# Design review of a minibinder against a Gordonia bronchialis response regulator receiver

The target was a response regulator receiver from Gordonia bronchialis.

Target sequence: MSTQPVRVMVVDDHPMWRDGVARDLADEGFDVVATADGVRAATSRAAAVRPDVVLMDMQMPDGTGATATAELLKVCPEAHVLVLSASDERDDVLDAIKAGATGYLVKSAQRSELVAAVHATADGQAVFTPGLAGLVLGEYRRIARSPGPETPVLTERETQVLREVAKGLSSRQIANRLAISPRTVENHVGATLRKLQLANRVELTRYAIEHGLDTD

Starting binder sequence: SNYYLTEREKEIVEELIDYLERKEERGELTPRQRELMDIMKEAIRNGGRISLAKLQRMRGLLAEEIREAAQ

In silico complex, binder last:
Amino acid sequence: MSTQPVRVMVVDDHPMWRDGVARDLADEGFDVVATADGVRAATSRAAAVRPDVVLMDMQMPDGTGATATAELLKVCPEAHVLVLSASDERDDVLDAIKAGATGYLVKSAQRSELVAAVHATADGQAVFTPGLAGLVLGEYRRIARSPGPETPVLTERETQVLREVAKGLSSRQIANRLAISPRTVENHVGATLRKLQLANRVELTRYAIEHGLDTD
Amino acid sequence: SNYYLTEREKEIVEELIDYLERKEERGELTPRQRELMDIMKEAIRNGGRISLAKLQRMRGLLAEEIREAAQ
């Protein structure tokens, strides 16, 4: 039973490198179904030929490989993108990851490394330049330390009330501390519950404590 | 063969394990995050030693987490 070869598209604005890689990959049994010399050409041709793997140069005259990757995956989400760059600068690697790249390889890699990377990329396996463990771990730690991305904006009064809820106070106790009516406190609690999409005061208290609002 | 986490990488991994355990306590741990945490715990249990296969798997899981957070 024959197995179809991995279908590859090569995107690079340098003709000698692009055509040389395409030839090398064809010699290794890959099906080079398209080439492109820029972001727009890559996006339109990927939509037409639907490759398994896209080799995406990071630096092109009409944009970056990260931008091209994001646009290409909108029209061909089944493709796996392997970004290639002359360097493995931290920001370039992270930009490629955030854009949806499956892997990132420096152009100085040996031919055998490129071939292995294309195979791994076709299987959806992450391919990254050696020594990137610390970089990727560090970026995830940064994310873990950050506030949630969709924290709703509470009014000043809602925030004041929420801080007292975090301390475990009843609506009556909060009303006394803030010199407002208990009904007004309950209205702020209700509005805060709706904004945070929480079901009840117990969940609101937990939320407030988890966010450190129970300290003066 | 094996990769050996540096001391700095072990410190980061330990912090991430704590972060993921807190998510687990809140019932917010996804299956991807559980697999990531399991690989990280195994590496720490082994003194920072991790097989190349597990290292590549960990890198892929981390990349997916980073990508999702950027959306």

All structures and binding effects described here were predicted by computation rather than measured.

## Trial 1: M58I/E65D

In the binder's third helix, M58 rested against target L137, while E65 touched target Y140 and hydrogen-bonded to it. Replacing both was expected to hurt badly. The variant could not be placed reliably on the target. The shorter aspartate may have fallen short of Y140, though neither replacement was tested alone.

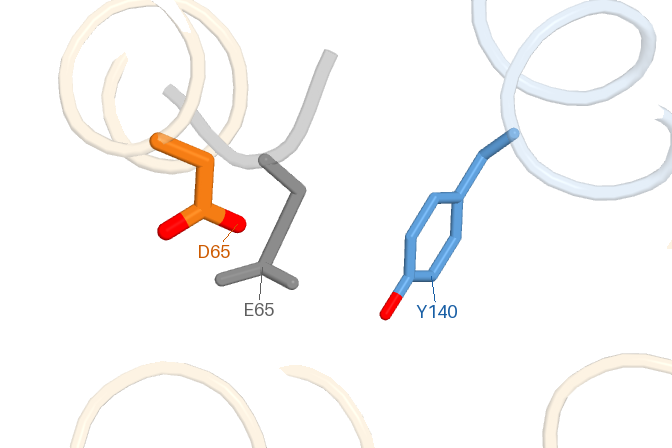
E65D beside target Y140, with the variant overlaid on the earlier pose, the old side chain gray, the new one orange and the target blue. Each close-up shows one of several predicted models, with close polar atoms joined by dashes; the text counts only contacts that most of the models share.

## Trial 2: E9M/L16G/R59E/L62F

Binder E9 hydrogen-bonded to the backbone of target G134, and L16 lay against target Y140 and R141. Binder R59 grazed the target around F128, while L62 met target V136, L137 and Y140. These replacements were expected to hurt severely, and no dependable binding position emerged. Glycine removed a contacting side chain and may have loosened the first helix, one of several possible causes.

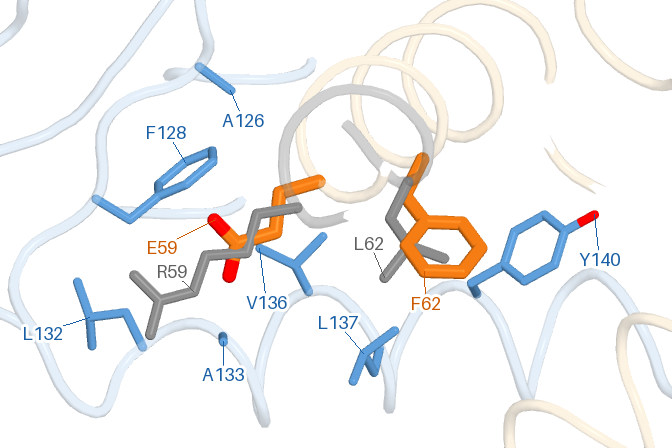
R59E and L62F near target F128, A133, V136, L137 and Y140.

## Trial 3: Y19W

Y19, in the binder's first helix, touched target A144. Tryptophan was expected to make little difference and was not kept. It reached target Y140 and hydrogen-bonded to the backbone of A144, but these additions brought no clear predicted benefit.

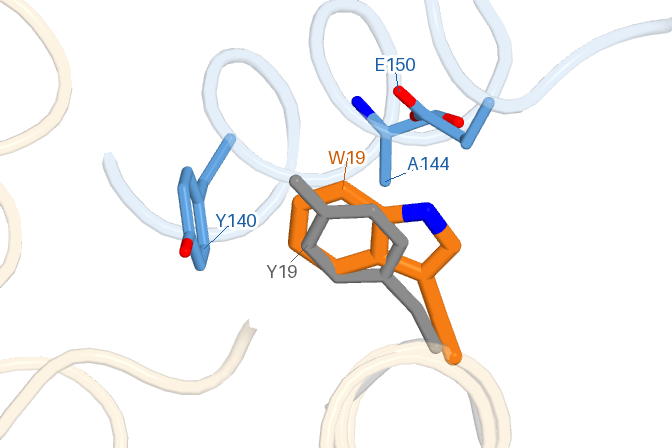
Y19W with target Y140, A144 and E150.

## Trial 4: E64A

Binder E64 sat in the third helix without a lasting target contact. Predicted binding was essentially unchanged with alanine, which was not retained. It also stayed clear of the target, probably explaining the indifference.

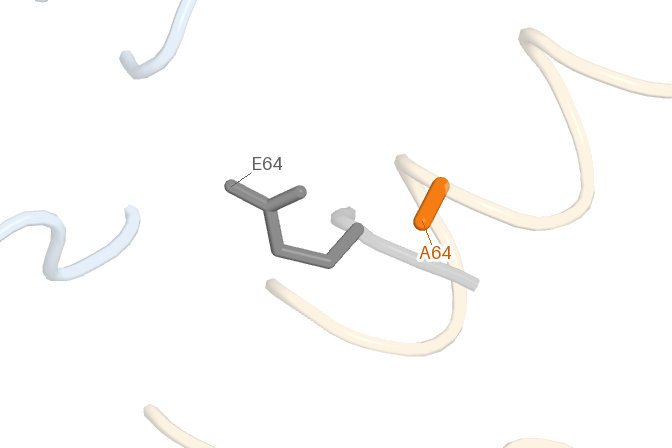
E64A, with no target residue close enough to show.

## Trial 5: R26Y/L36G

Binder R26 had no consistent partner, whereas L36, in the second helix, leaned on target Y140. The pair was expected to hurt greatly. Neither new residue engaged the target. Losing the leucine against Y140 seemed the likelier cause, perhaps compounded by glycine's flexibility in a helix.

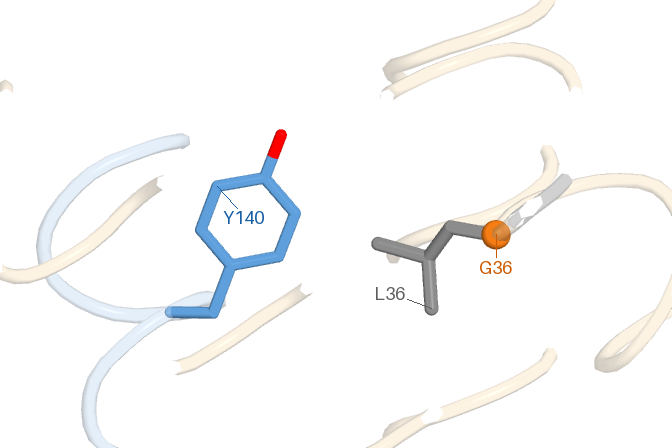
L36G beside target Y140.

## Trial 6: E15V/M58Q/R59G/L62F

Binder E15 formed a salt bridge with target R145. In the third helix, M58 and L62 shared target L137, and R59 skimmed the neighboring surface. Changing all four was expected to hurt heavily, and the predicted complex was too uncertain to interpret. Removing the charge pair and disturbing the nonpolar cover over L137 could both have contributed.

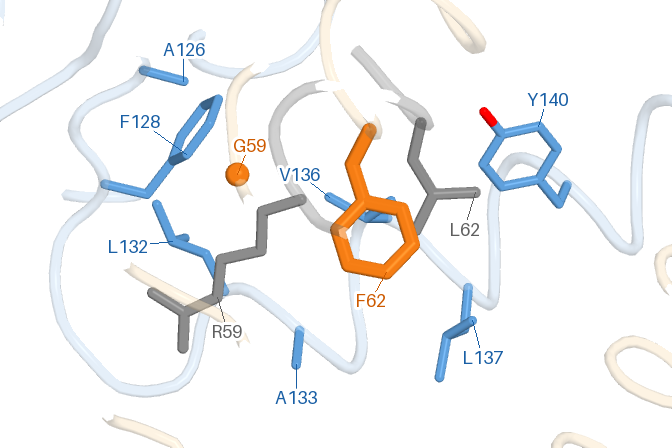
R59G and L62F near target F128, L132, V136, L137 and Y140.

## Trial 7: L62F/I66L

Binder L62 covered target V136, L137 and Y140, and a turn later I66 nestled among target I97, K98, V136, E139 and I143. The two replacements were expected to hurt sharply, leaving no trustworthy pose. Both were hydrophobic, suggesting that shape mattered here too. Every variant carrying L62F had fared poorly, but always with other replacements present.

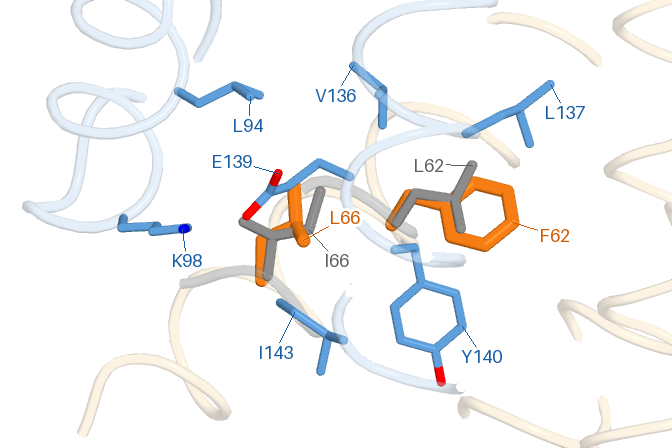
I66L and L62F among target K98, V136, L137, E139, Y140 and I143.

## Trial 8: A53R

A53, in the binder's third helix, made no persistent contact with the target. Arginine was expected neither to help nor to hurt, and was dropped. Even this long side chain found no partner, consistent with a position outside the interface.

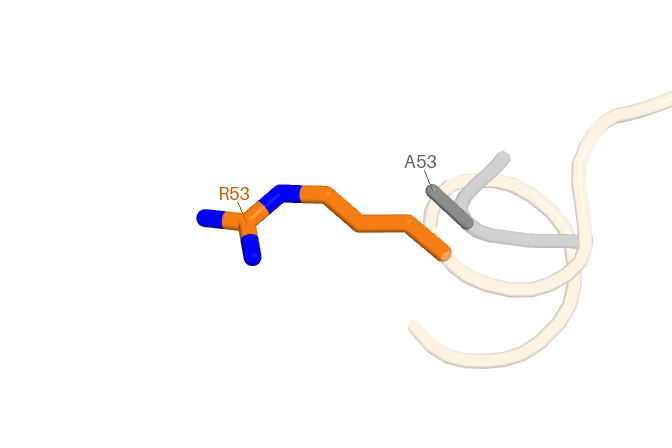
A53R, with no target residue within drawing range.

## Trial 9: L36N/A69N

Binder L36 touched target Y140, and A69 touched target I143. Asparagine at both positions was expected to hurt. N69 still met I143, but N36 lost contact with Y140, and binder E65 lost its hydrogen bond to that tyrosine. As in trial 5, the result suggested that Y140 favored a hydrophobic neighbor at position 36.

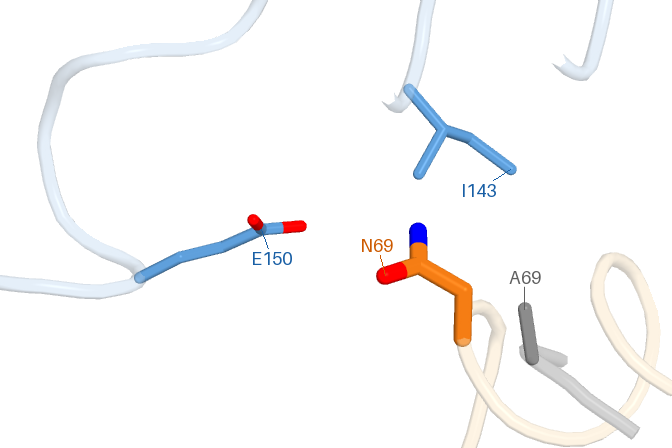
A69N with target I143 and E150.

## Trial 10: E15D/Y19Q/L62V/A69G

Binder E15 paired with target R145, while Y19, L62 and A69 met target A144, the patch around L137, and I143, respectively. Making all four smaller was expected to hurt. D15 lost the salt bridge, V62 no longer reached L137, and Q19 and G69 only brushed the surface. New contacts from binder I12 and I66 apparently could not offset the lost reach.

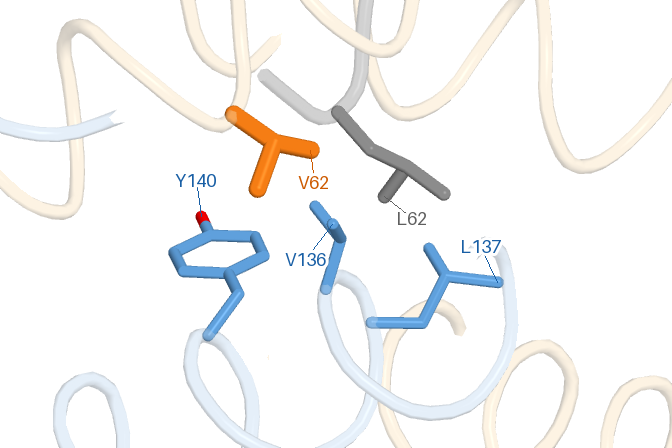
L62V against target V136, L137 and Y140.

## Trial 11: R8Q/L36F/G60A/R67A

Binder R8 lay near the similarly charged target R141, L36 met target Y140, and G60 grazed target A126. Binder R67 touched target G100 and hydrogen-bonded to the backbone of A101. The combination was expected to hurt, so the starting sequence remained the best design so far.

F36 added target V136, but the other new residues made no lasting contacts. The binder shifted, separating its L62 from target L137 and breaking the bond from its E65 to Y140. Losing the R67 anchor may have outweighed any relief of repulsion.

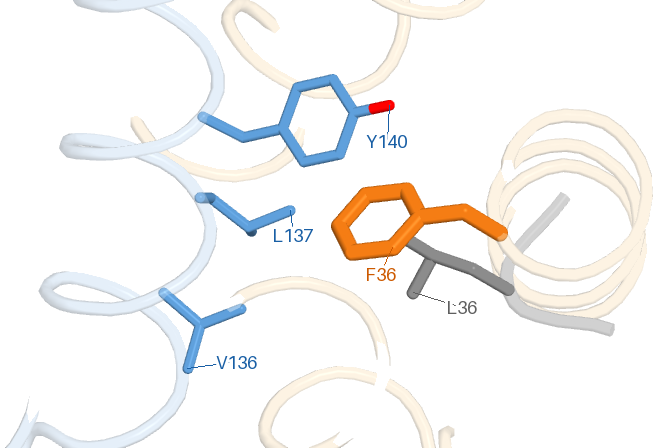
L36F near target V136, L137 and Y140.

## Trial 12: R8Y/L62W

Binder R8 placed a positive charge beside target R141, and L62 sat on target V136, L137 and Y140. This pair was expected to help greatly, and the variant became the best design so far.

Y8 hydrogen-bonded to R141, while W62 kept the leucine's partners. The pose moved, bringing binder Y19 and I66 against Y140 but pulling E9 from target G134 and V13 from target L137. Trading repulsion for a hydrogen bond was a plausible explanation, although this trial did not separate the two replacements.

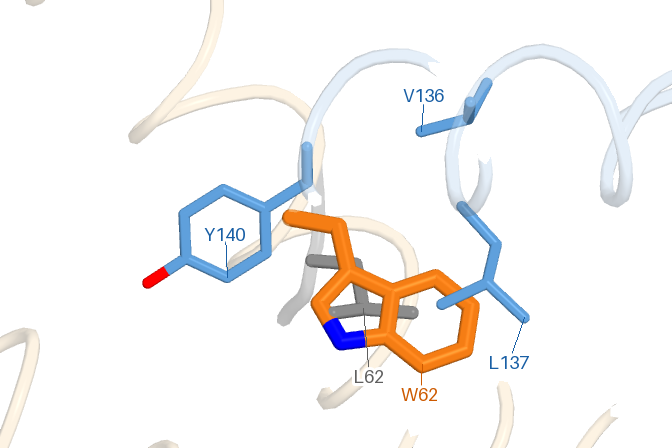
L62W against target V136, L137 and Y140.

## Trial 13: R59M

In the shifted pose, binder R59 lay against target F128 and A133. Methionine was expected to help and was carried forward with R8Y/L62W. It kept those contacts and added target L132 and V136, probably because an uncharged, flexible chain suited this nonpolar patch. Elsewhere, binder Y3 reached target P130 and A133, and E9 regained its bond to target G134, while Y19 left target Y140.

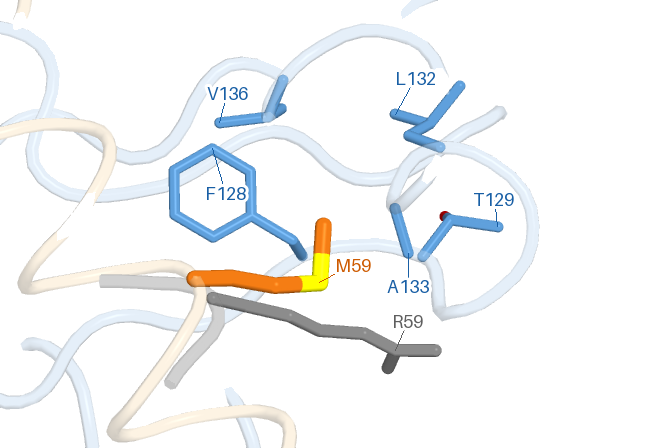
R59M among target F128, T129, L132, A133 and V136.

## Trial 14: L52M

Binder L52 made only glancing contact with target P130. Methionine left expected binding about the same and was not adopted. It settled more fully against the proline, but this peripheral contact seemed to count for little.

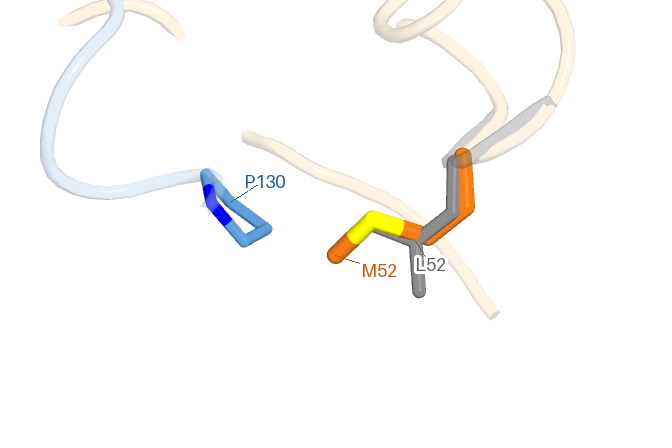
L52M beside target P130.

## Trial 15: Y8I/L55S/Q56P/A69E

Binder Y8 hydrogen-bonded to target R141, and Q56 to the backbone of target F128. Binder L55 and A69 touched target P130 and I143, respectively. Together the replacements were expected to hurt severely. I8 and S55 disengaged and P56 merely grazed target A126, although E69 kept I143. Binder Y3 also lost its contacts, and E9 its hydrogen bond. The missing bonds probably mattered, and proline may have distorted the third helix.

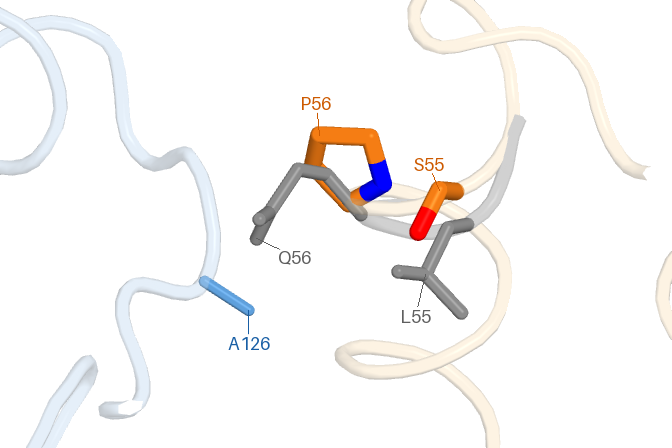
Q56P and L55S near target A126, with the old binder overlaid on the new pose.

## Trial 16: L16F/L20M

In the binder's first helix, L16 fitted against target Y140 and R141, while L20 scarcely reached Y140. The pair was expected to hurt badly. Both new residues met Y140, but F16 lost R141, as did the hydrogen bond from binder Y8. The bulkier ring may have rearranged this region, and a new salt bridge from binder E15 to R141 apparently did not compensate.

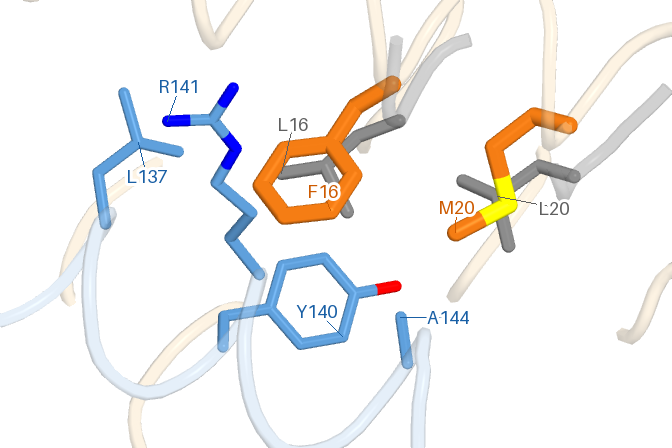
L16F and L20M with target L137, Y140, R141 and A144.

## Trial 17: K23R/P31A/L55M/W62L

Binder K23 and P31 had no regular target partners. L55 touched target P130, and W62 covered target A133, V136, L137 and Y140. The set was expected to help, and all four replacements entered the best design so far.

R23 and A31 stayed off the interface, M55 kept P130, and the restored L62 met V136, L137 and Y140. Binder E65 recovered its hydrogen bond to Y140, while I66 lost target V136 and Y140. The smaller leucine may have made room for that bond, but no single replacement could be credited.

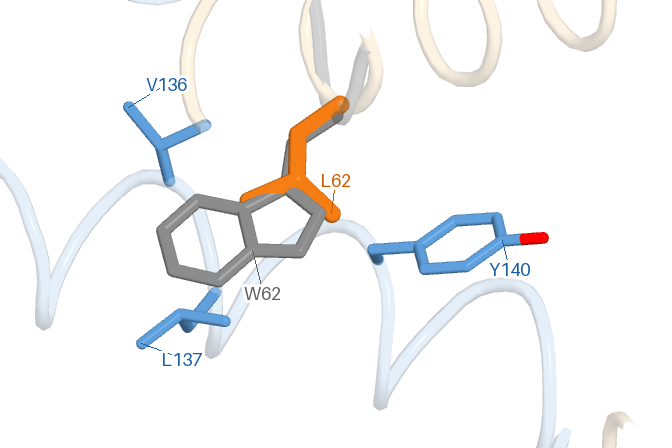
W62L against target V136, L137 and Y140, with the old binder overlaid on the new pose.

## Trial 18: I12V/E21Q/R22E/L52F

Binder I12 lay against target L137 and R141, E21 and R22 had no lasting partners, and L52 skimmed target P130. No appreciable effect was expected from these replacements, and they were not kept. V12 preserved the isoleucine's contacts, and F52 rested on P130. Binder Y8 reached target G134 and E15 formed a salt bridge with R141, yet the extra contacts did not translate into a predicted gain.

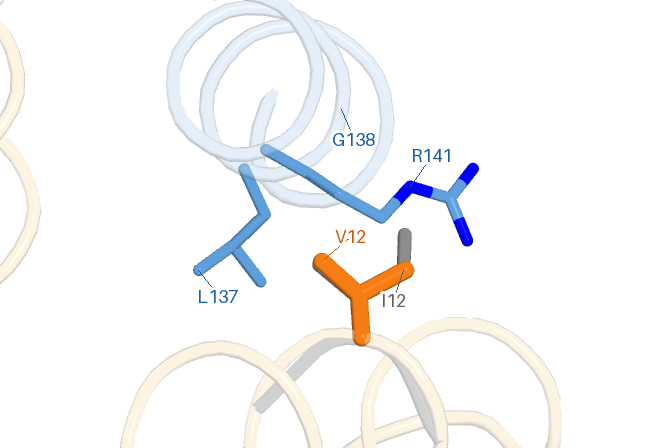
I12V near target L137, G138 and R141, with the old binder overlaid on the new pose.

## The design carrying R8Y/K23R/P31A/L55M/R59M

The best design overall came from trial 17. Its replacements together were expected to help greatly relative to the start, and its interface was predicted with confidence.

Final binder sequence: SNYYLTEYEKEIVEELIDYLERREERGELTARQRELMDIMKEAIRNGGRISLAKMQRMMGLLAEEIREAAQ

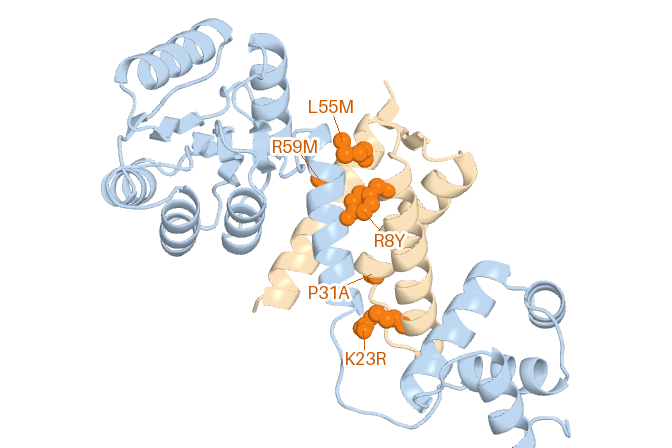
The whole final complex, with the target pale blue, the binder pale orange and side chains that differ from the start as orange spheres.

## What the predictions favored against this target

The interface centered on the target helix bearing V136, L137, Y140 and R141. The predictions favored covering it with aliphatic side chains, supplied by binder I12, V13, L16, L36, M58, M59 and L62, with I66 extending the cover to target I97 and I143. Methionine in place of arginine at position 59 was the only gain isolated by a single replacement. Position 62 accepted leucine or tryptophan, so size alone could not explain the poor showing of the phenylalanine variants.

Around this core, the favored design paired binder Y8 with target R141, E15 with target R145, and E65 with target Y140. Binder E9, Q56 and R67 hydrogen-bonded to the target's backbone. A neutral hydrogen-bonding side chain seemed preferable to a positive charge at position 8, although tyrosine was never tested alone.

The predictions argued against combinations that put glycine or proline at contacting helical positions, made position 36 polar, enlarged L16, or shortened the side chains forming those polar links. Replacements outside the interface at positions 53 and 64, and extra contacts at positions 19 and 52, offered little expected benefit.